# Nanobody variants against a Solanaceae non-specific lipid-transfer protein

Target, a non-specific lipid-transfer protein from Solanaceae: MAISRKLVKPLSLLLLYMVLLAESPPRAEAAITCSTVVNSLIPCLSYVMNGGKVPPTCCQGIKSLYGAAKTAADRRSVCSCLKTAASSVSGINFKNAAALPGKCGVKNIPFKISPKADCSKVK

Starting nanobody, numbered sequentially rather than by an antibody scheme: QLQLQESGPGLVKPSETLSLTCTVSGGSVSSDLYFWGWIRQPPGKGLEWIGDIVGIKWTNYNPSLENRVTISVDTSKNQFSLKLSSVTAADTAVYYCARGRPENYRPGAFDVRGQGTLVTVSS

The two are predicted to dock like this:
Amino acid sequence: MAISRKLVKPLSLLLLYMVLLAESPPRAEAAITCSTVVNSLIPCLSYVMNGGKVPPTCCQGIKSLYGAAKTAADRRSVCSCLKTAASSVSGINFKNAAALPGKCGVKNIPFKISPKADCSKVK
Amino acid sequence: QLQLQESGPGLVKPSETLSLTCTVSGGSVSSDLYFWGWIRQPPGKGLEWIGDIVGIKWTNYNPSLENRVTISVDTSKNQFSLKLSSVTAADTAVYYCARGRPENYRPGAFDVRGQGTLVTVSS
Repeated sequence: MAISRKLVKPLSLLLLYMVLLAESPPRAEAAITCSTVVNSLIPCLSYVMNGGKVPPTCCQGIKSLYGAAKTAADRRSVCSCLKTAASSVSGINFKNAAALPGKCGVKNIPFKISPKADCSKVK
Repeated sequence: QLQLQESGPGLVKPSETLSLTCTVSGGSVSSDLYFWGWIRQPPGKGLEWIGDIVGIKWTNYNPSLENRVTISVDTSKNQFSLKLSSVTAADTAVYYCARGRPENYRPGAFDVRGQGTLVTVSS
């Protein structure tokens, strides 16, 4: 009986590791839900309705949501949620809403918050 | 001043729907811009945020419960409510209704809380 020289090769561990990663459930923060979108942006309501000072928690929420929206599908979901939320809350000043990402230092938002937004075209 | 009072059955059978109402006095559920919500504390455990409602229509739910929970507002009675369907013994807890300020929003960040009501799920 030949003695098997079974060295645990770095490549073998890498392949096992890659198989385990491939079979792991997606660690996606999953699809972004409207609850997630609203939770992140509720602190912004005072500014988008009344203007004035942007609460720091509002900017934190915008940055968190911007970072979480990693795919085009995520960004479309955010667009749809904001469009629906905007139509459900009276008193929103859409000029304030449009200015908000810039005031929080977030650039390249792929859509405007508007009841007329075409979320199907968001990339 | 502002007072929140829970009401509803203290005993619910498994598989049925837990239904609670919060009566708001000294304030308005509809005309003030707040979020209104529910938390619970199971025996021997910490507080768990269930969900909230902003602007009488916009709901946020704990993802672990969102398939079973409904929060709604009755403006004519100045009340908001919780329905939790398909209950089990794990849903036995003290349930609190609560109010929070949008600029401080995060799940469970309420600034006024009711006394709490024990709901036991038992056959």

All structures and effects on binding here are a model's plausible estimates, not measurements.

## CDR2 and the flank of CDR3

Step 1 puts isoleucine in place of the binder's Trp58, a CDR2 residue that lies against the target's Cys34, Val38, Thr84 and Ala85. Predicted binding is about the same, so the starting design remains the running best. The binder shifts and Ile58 meets target Val89, which suggests that a smaller hydrophobic side chain can find compensating contact nearby.

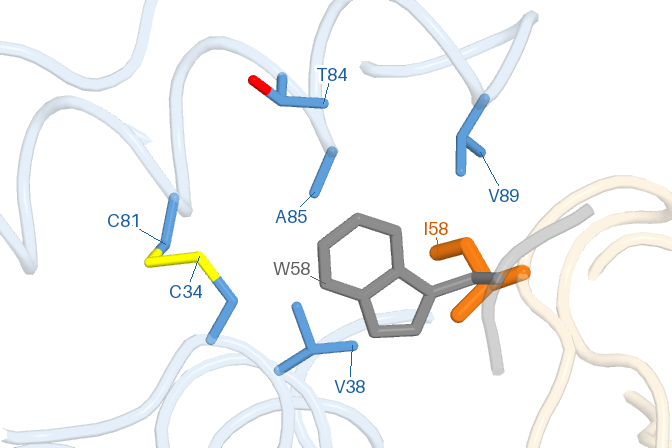
Isoleucine (orange) in place of Trp58 (gray), with target residues including Val38, Ala85 and Val89 in blue. Throughout, dashed lines are the polar contacts of just the one model drawn; the description keeps to bonds found in a majority of the models.

Step 2 tries leucine in place of Asn60, which only grazes the target's Ser35, Asn39 and Ile42 from CDR2. The variant ranks worse and is set aside. The model cannot place it with confidence, so any reason is tentative, but a small amide may suit this partly polar surface better than a hydrocarbon does.

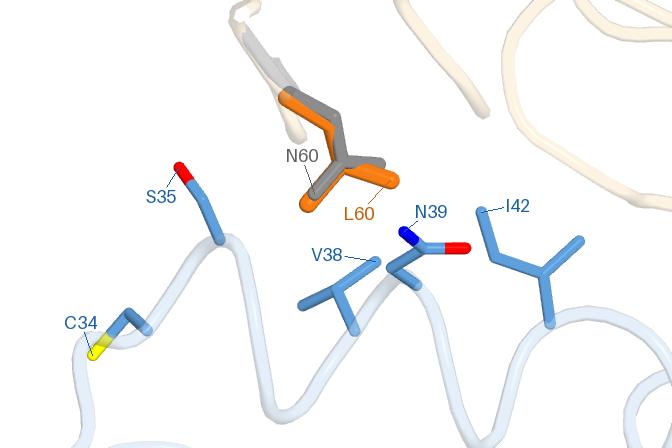
Leucine in place of Asn60, overlaid on the earlier pose near target Ser35, Asn39 and Ile42.

Step 3 moves to CDR3, with glutamine in place of Arg106, which has no consistent contact with the target. The design ranks about level, and arginine stays. Glutamine finds no lasting partner either, so the positive charge here appears to matter little.

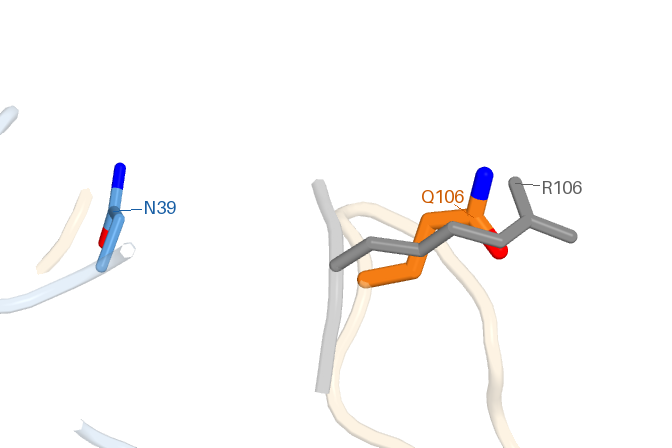
Glutamine in place of Arg106, shown with target Asn39.

Step 4 places valine in place of Gly55, a CDR2 residue that does not reliably touch the target. Predicted binding is far stronger, and this variant becomes the running best. Val55 rests against the target's Leu45 and Val89. Its branched side chain probably covers hydrophobic surface that glycine, having no side chain, leaves exposed.

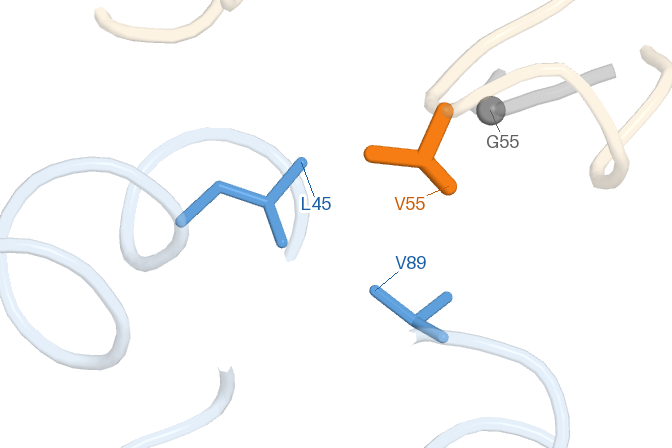
Valine in place of Gly55, with target Leu45 and Val89.

## CDR1 and CDR3 along the target's helical face

Step 5 combines serine in place of Asp32, which has no stable target contact from CDR1, with tyrosine in place of Pro102, which touches target Ile42 from CDR3. The pair is predicted to bind more tightly, and both substitutions are carried forward.

Ser32 now lies against target Met49 and hydrogen-bonds to Asn50, while Tyr102 spans target Ile42 and Leu45. The binder repositions, so its Leu33 leaves target Met49 and its Lys57 leaves target Ser88. The new hydrogen bond and the broad aromatic ring could each help, but this step cannot separate them.

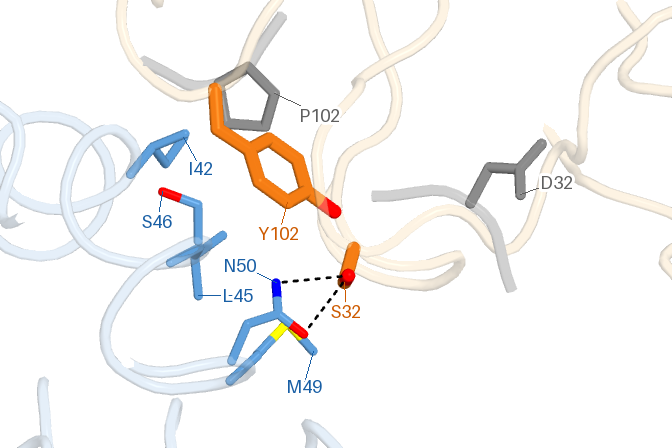
Serine in place of Asp32 and tyrosine in place of Pro102, with target Ile42, Leu45, Met49 and Asn50.

Step 6 uses phenylalanine in place of Tyr102, removing the hydroxyl from the ring that covers target Ile42 and Leu45. By the model, the variant is about as likely to bind, and tyrosine is retained. Phe102 touches the same residues, so the ring seems to matter more than its hydroxyl.

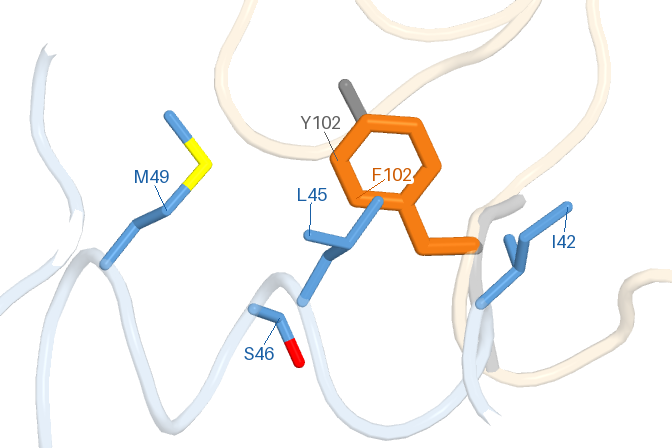
Phenylalanine in place of Tyr102, with target Ile42, Leu45, Ser46 and Met49.

Step 7 puts arginine in place of Tyr105, a CDR3 residue resting on the target's Asn39 and Ile42. This is expected to be a far weaker binder and is not kept. No reliable pose emerges. A flexible, charged side chain is plausibly a poor substitute for a flat ring over the nonpolar Ile42.

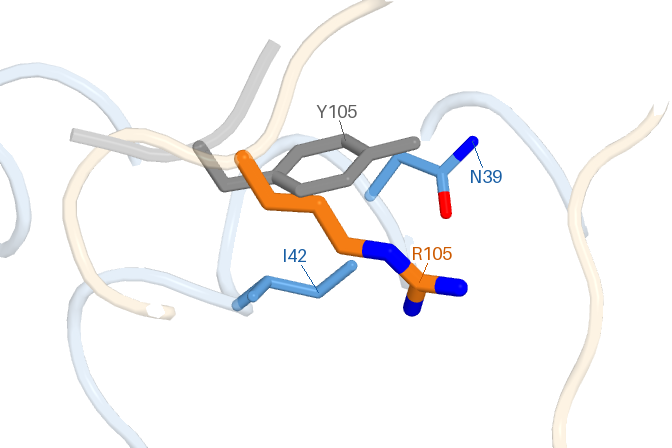
Arginine in place of Tyr105, overlaid on the earlier pose beside target Asn39 and Ile42.

Step 8 tests threonine in place of Glu103 in CDR3. The glutamate lies against target Pro55, and its backbone hydrogen-bonds to target Thr57. The variant ranks far worse, so glutamate stays. Although the pose moves, Thr103 preserves both interactions, and the contacts do not explain the drop. Loss of charge or the effect of a β-branched residue on loop shape might contribute.

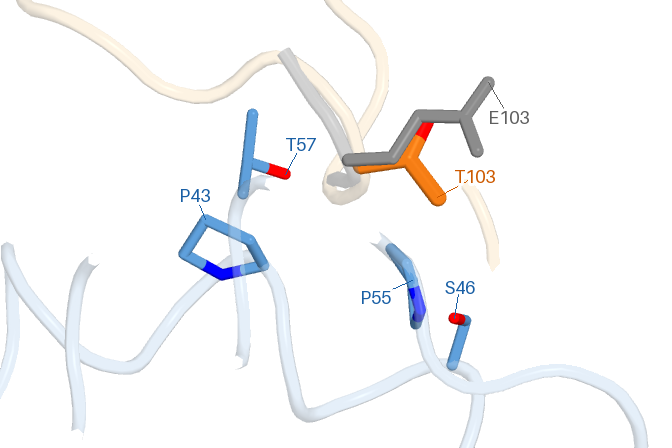
Threonine in place of Glu103, with target Pro43, Ser46, Pro55 and Thr57.

## CDR1 around the target's Met49 and Asn50

Step 9 pairs methionine in place of Ser32 with serine in place of Trp58. In the running best, Ser32 touches target Met49 and hydrogen-bonds to Asn50, while Trp58 touches target Val38 and hydrogen-bonds to Asn39. Predicted binding is far weaker, and neither substitution is kept. The model settles on no dependable pose. Losing the hydroxyl at 32, losing hydrophobic bulk at 58, or both could be responsible.

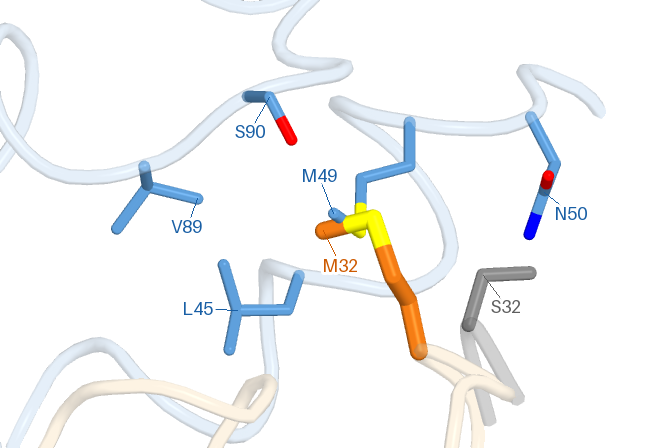
Methionine in place of Ser32, overlaid on the earlier pose near target Leu45, Met49 and Asn50.

Step 10 has threonine in place of Ser32, the partner of target Met49 and Asn50, and leucine in place of Glu103, the partner of target Pro55 and Thr57. By the model, this design is far less likely to bind, and the running best stands.

Thr32 keeps serine's interactions in a shifted pose. Leu103 still touches Pro55 but lacks the backbone hydrogen bond to Thr57, and the binder's Tyr102 comes off target Ile42. Together with step 8, this casts suspicion on position 103, though the pairing leaves the cause open.

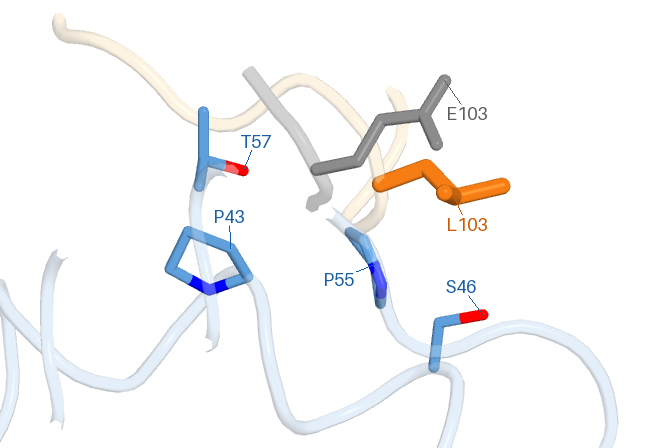
Leucine in place of Glu103, with target Pro43, Ser46, Pro55 and Thr57.

Step 11 tries serine in place of Leu33, a CDR1 residue that now sits against target Ser46. Predicted binding is essentially unchanged, and the substitution is not adopted. Ser33 only brushes target Asn50, suggesting that leucine's contact contributes little.

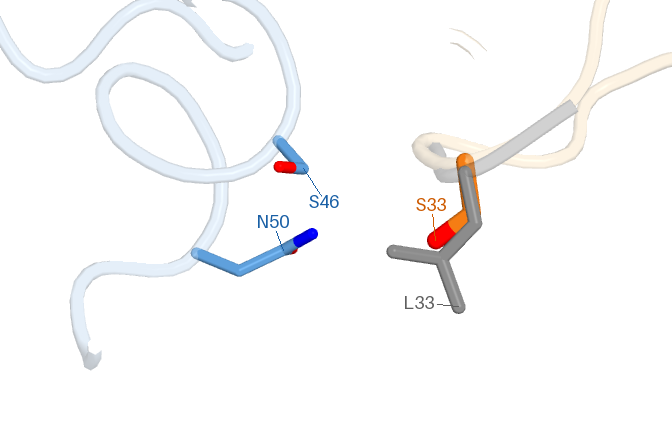
Serine in place of Leu33, with target Ser46 and Asn50.

Step 12 tries histidine in place of Leu33, again replacing the side chain against target Ser46. The variant is expected to be a stronger binder and becomes the running best. His33 both lies against target Asn50 and hydrogen-bonds to it. As the pose adjusts, the binder's Ser32 adds a backbone hydrogen bond to Asn50, and its Trp58 gains target Ile42 and Leu45, while its Tyr102 leaves Ile42. Histidine probably offers a combination of reach and polarity that neither leucine nor serine has.

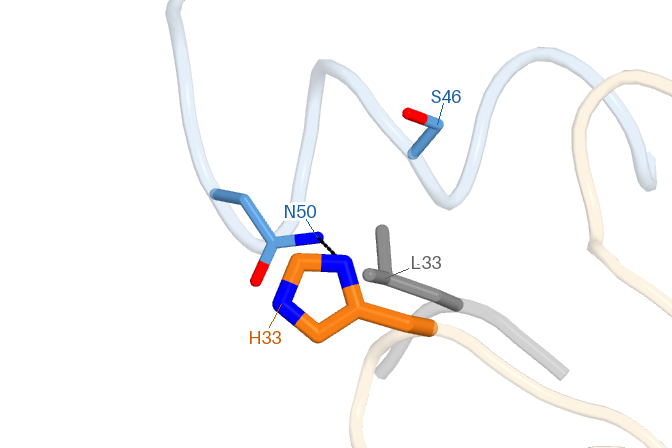
Histidine in place of Leu33, with target Ser46 and Asn50.

## Binder positions 32, 102 and 105 across the helical face

Step 13 combines aspartate in place of Ser32 with phenylalanine in place of Tyr102. Ser32 touches target Met49 and bonds to Asn50 through both backbone and side chain, while Tyr102 covers target Leu45 and Ser46. The pair is predicted to bind more weakly and is dropped.

Asp32 keeps only Met49, and Phe102 lies on target Ile42 and Leu45. The binder's His33 loses Asn50 and its Tyr105 loses target Pro43, although its Lys57 gains a hydrogen bond to the backbone of target Ser88. Since phenylalanine makes little difference in step 6, disruption around Asn50 by aspartate is a reasonable guess, but that comparison involves an earlier design.

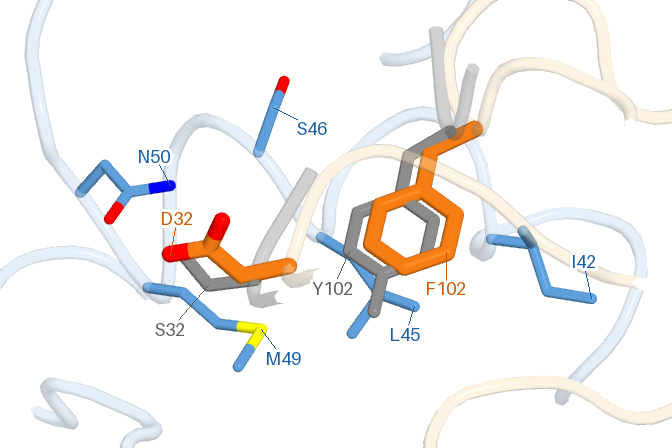
Aspartate in place of Ser32 and phenylalanine in place of Tyr102, with target Ile42, Leu45, Met49 and Asn50.

Step 14 puts glutamine in place of Ser32, at target Met49 and Asn50, and leucine in place of Tyr105, which now rests on target Ile42 and Pro43. The design ranks far worse and is not carried forward. Its placement on the target is uncertain. Glutamine may be too long for its site, or leucine may fail to replace the ring, and the two effects cannot be told apart.

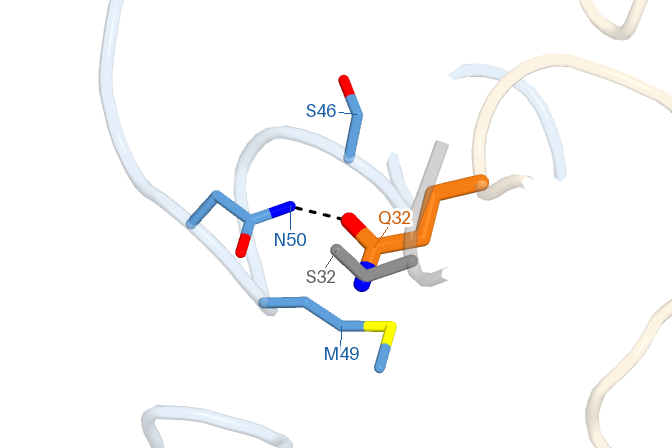
Glutamine in place of Ser32, with target Ser46, Met49 and Asn50.

Step 15 introduces aspartate in place of Tyr102, the ring over target Leu45 and Ser46. Predicted binding is far weaker, so tyrosine stays. Asp102 touches target Ile42 instead. In CDR1, His33 loses its hold on target Asn50, and Ser32 loses its backbone bond to that residue. A short, charged side chain probably suits this largely nonpolar patch poorly, with effects that spread to the neighbouring loop.

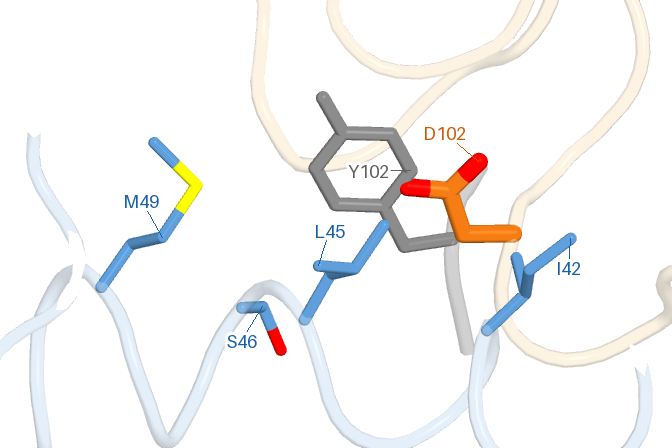
Aspartate in place of Tyr102, with target Ile42, Leu45, Ser46 and Met49.

Step 16 introduces leucine in place of Tyr102, at the same patch of target Leu45 and Ser46. The variant is predicted to bind far more weakly and is set aside. Leu102 keeps those contacts, and the binder's Val55 gains target Leu45 and Met49. However, His33 loses its hydrogen bond to target Asn50, and Glu103 parts from target Pro55 and Thr57. Hydrophobicity alone seems insufficient here: an aromatic ring may hold the binder where its other contacts can form.

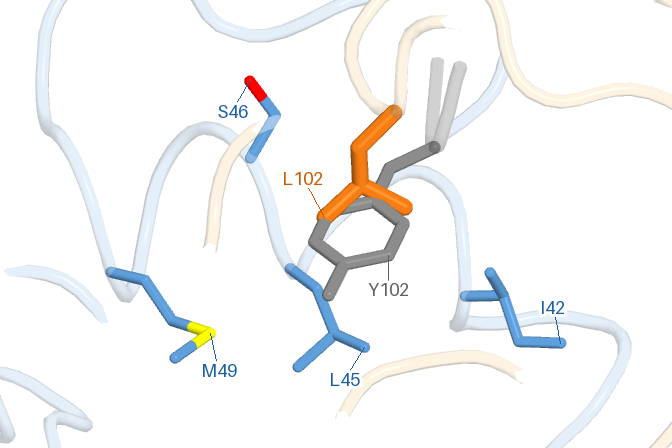
Leucine in place of Tyr102, with target Ile42, Leu45, Ser46 and Met49.

Step 17 tests asparagine in place of Ser32, which touches target Met49 and hydrogen-bonds to Asn50. The variant ranks about the same, and serine is retained. Asn32 keeps Met49 and the backbone bond to Asn50 but not the side-chain bond, while the binder's Lys57 gains a bond to the backbone of target Ser88. Serine's side-chain bond therefore looks dispensable, or else is offset by the new one.

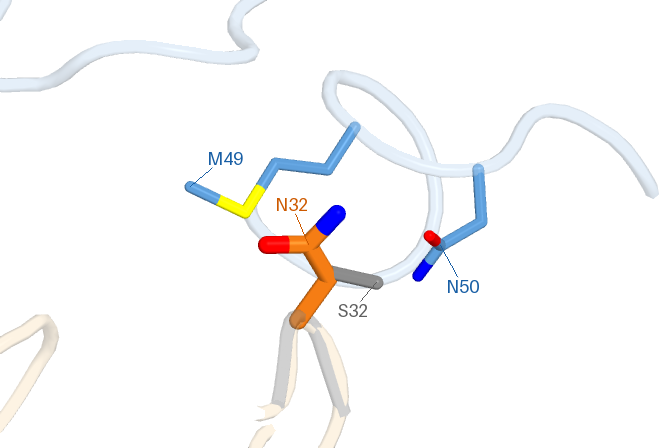
Asparagine in place of Ser32, with target Met49 and Asn50.

## The whole interface

The best design overall comes from step 12. It carries serine in place of Asp32, histidine in place of Leu33, valine in place of Gly55 and tyrosine in place of Pro102. It ranks far better than the start, and its interface is predicted with confidence.

Final sequence: QLQLQESGPGLVKPSETLSLTCTVSGGSVSSSHYFWGWIRQPPGKGLEWIGDIVVIKWTNYNPSLENRVTISVDTSKNQFSLKLSSVTAADTAVYYCARGRYENYRPGAFDVRGQGTLVTVSS

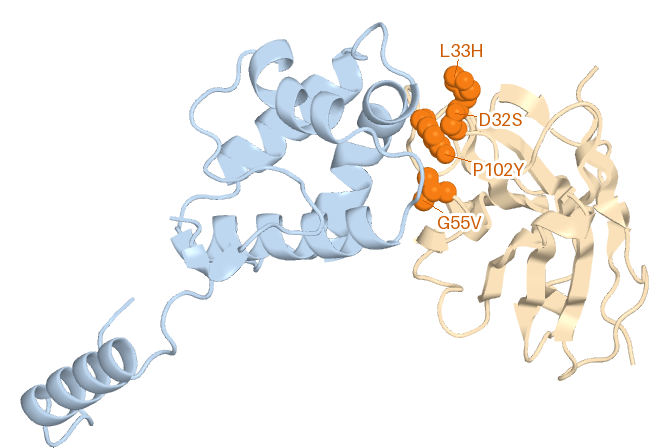
The final complex, with the target pale blue, the binder pale orange and side chains that differ from the start as orange spheres.

The predictions favor a hydrophobic centre on the target's mostly helical site. In CDR3, that means an aromatic ring at 102, either tyrosine or phenylalanine, over target Leu45, and tyrosine at 105 over target Ile42 and Pro43. In CDR2, Val54 meets target Ile42, and valine is much preferred to glycine at 55, beside target Val89. Trp58 spreads across target Val38, Ile42, Leu45, Ala85 and Val89 and hydrogen-bonds to Ser88, although isoleucine does about as well in the starting design.

Around that centre, the predictions favor polar partners: a small, neutral serine or asparagine at 32 and histidine at 33 for target Asn50, asparagine at 60 for target Asn39, and glutamate at 103 for target Pro55 and Thr57. They argue against aspartate or leucine at 102, arginine at 105, threonine at 103 and leucine at 60. Long or acidic side chains at 32, serine at 58 and leucine at 103 or 105 also look risky, though the evidence for these comes only from paired substitutions.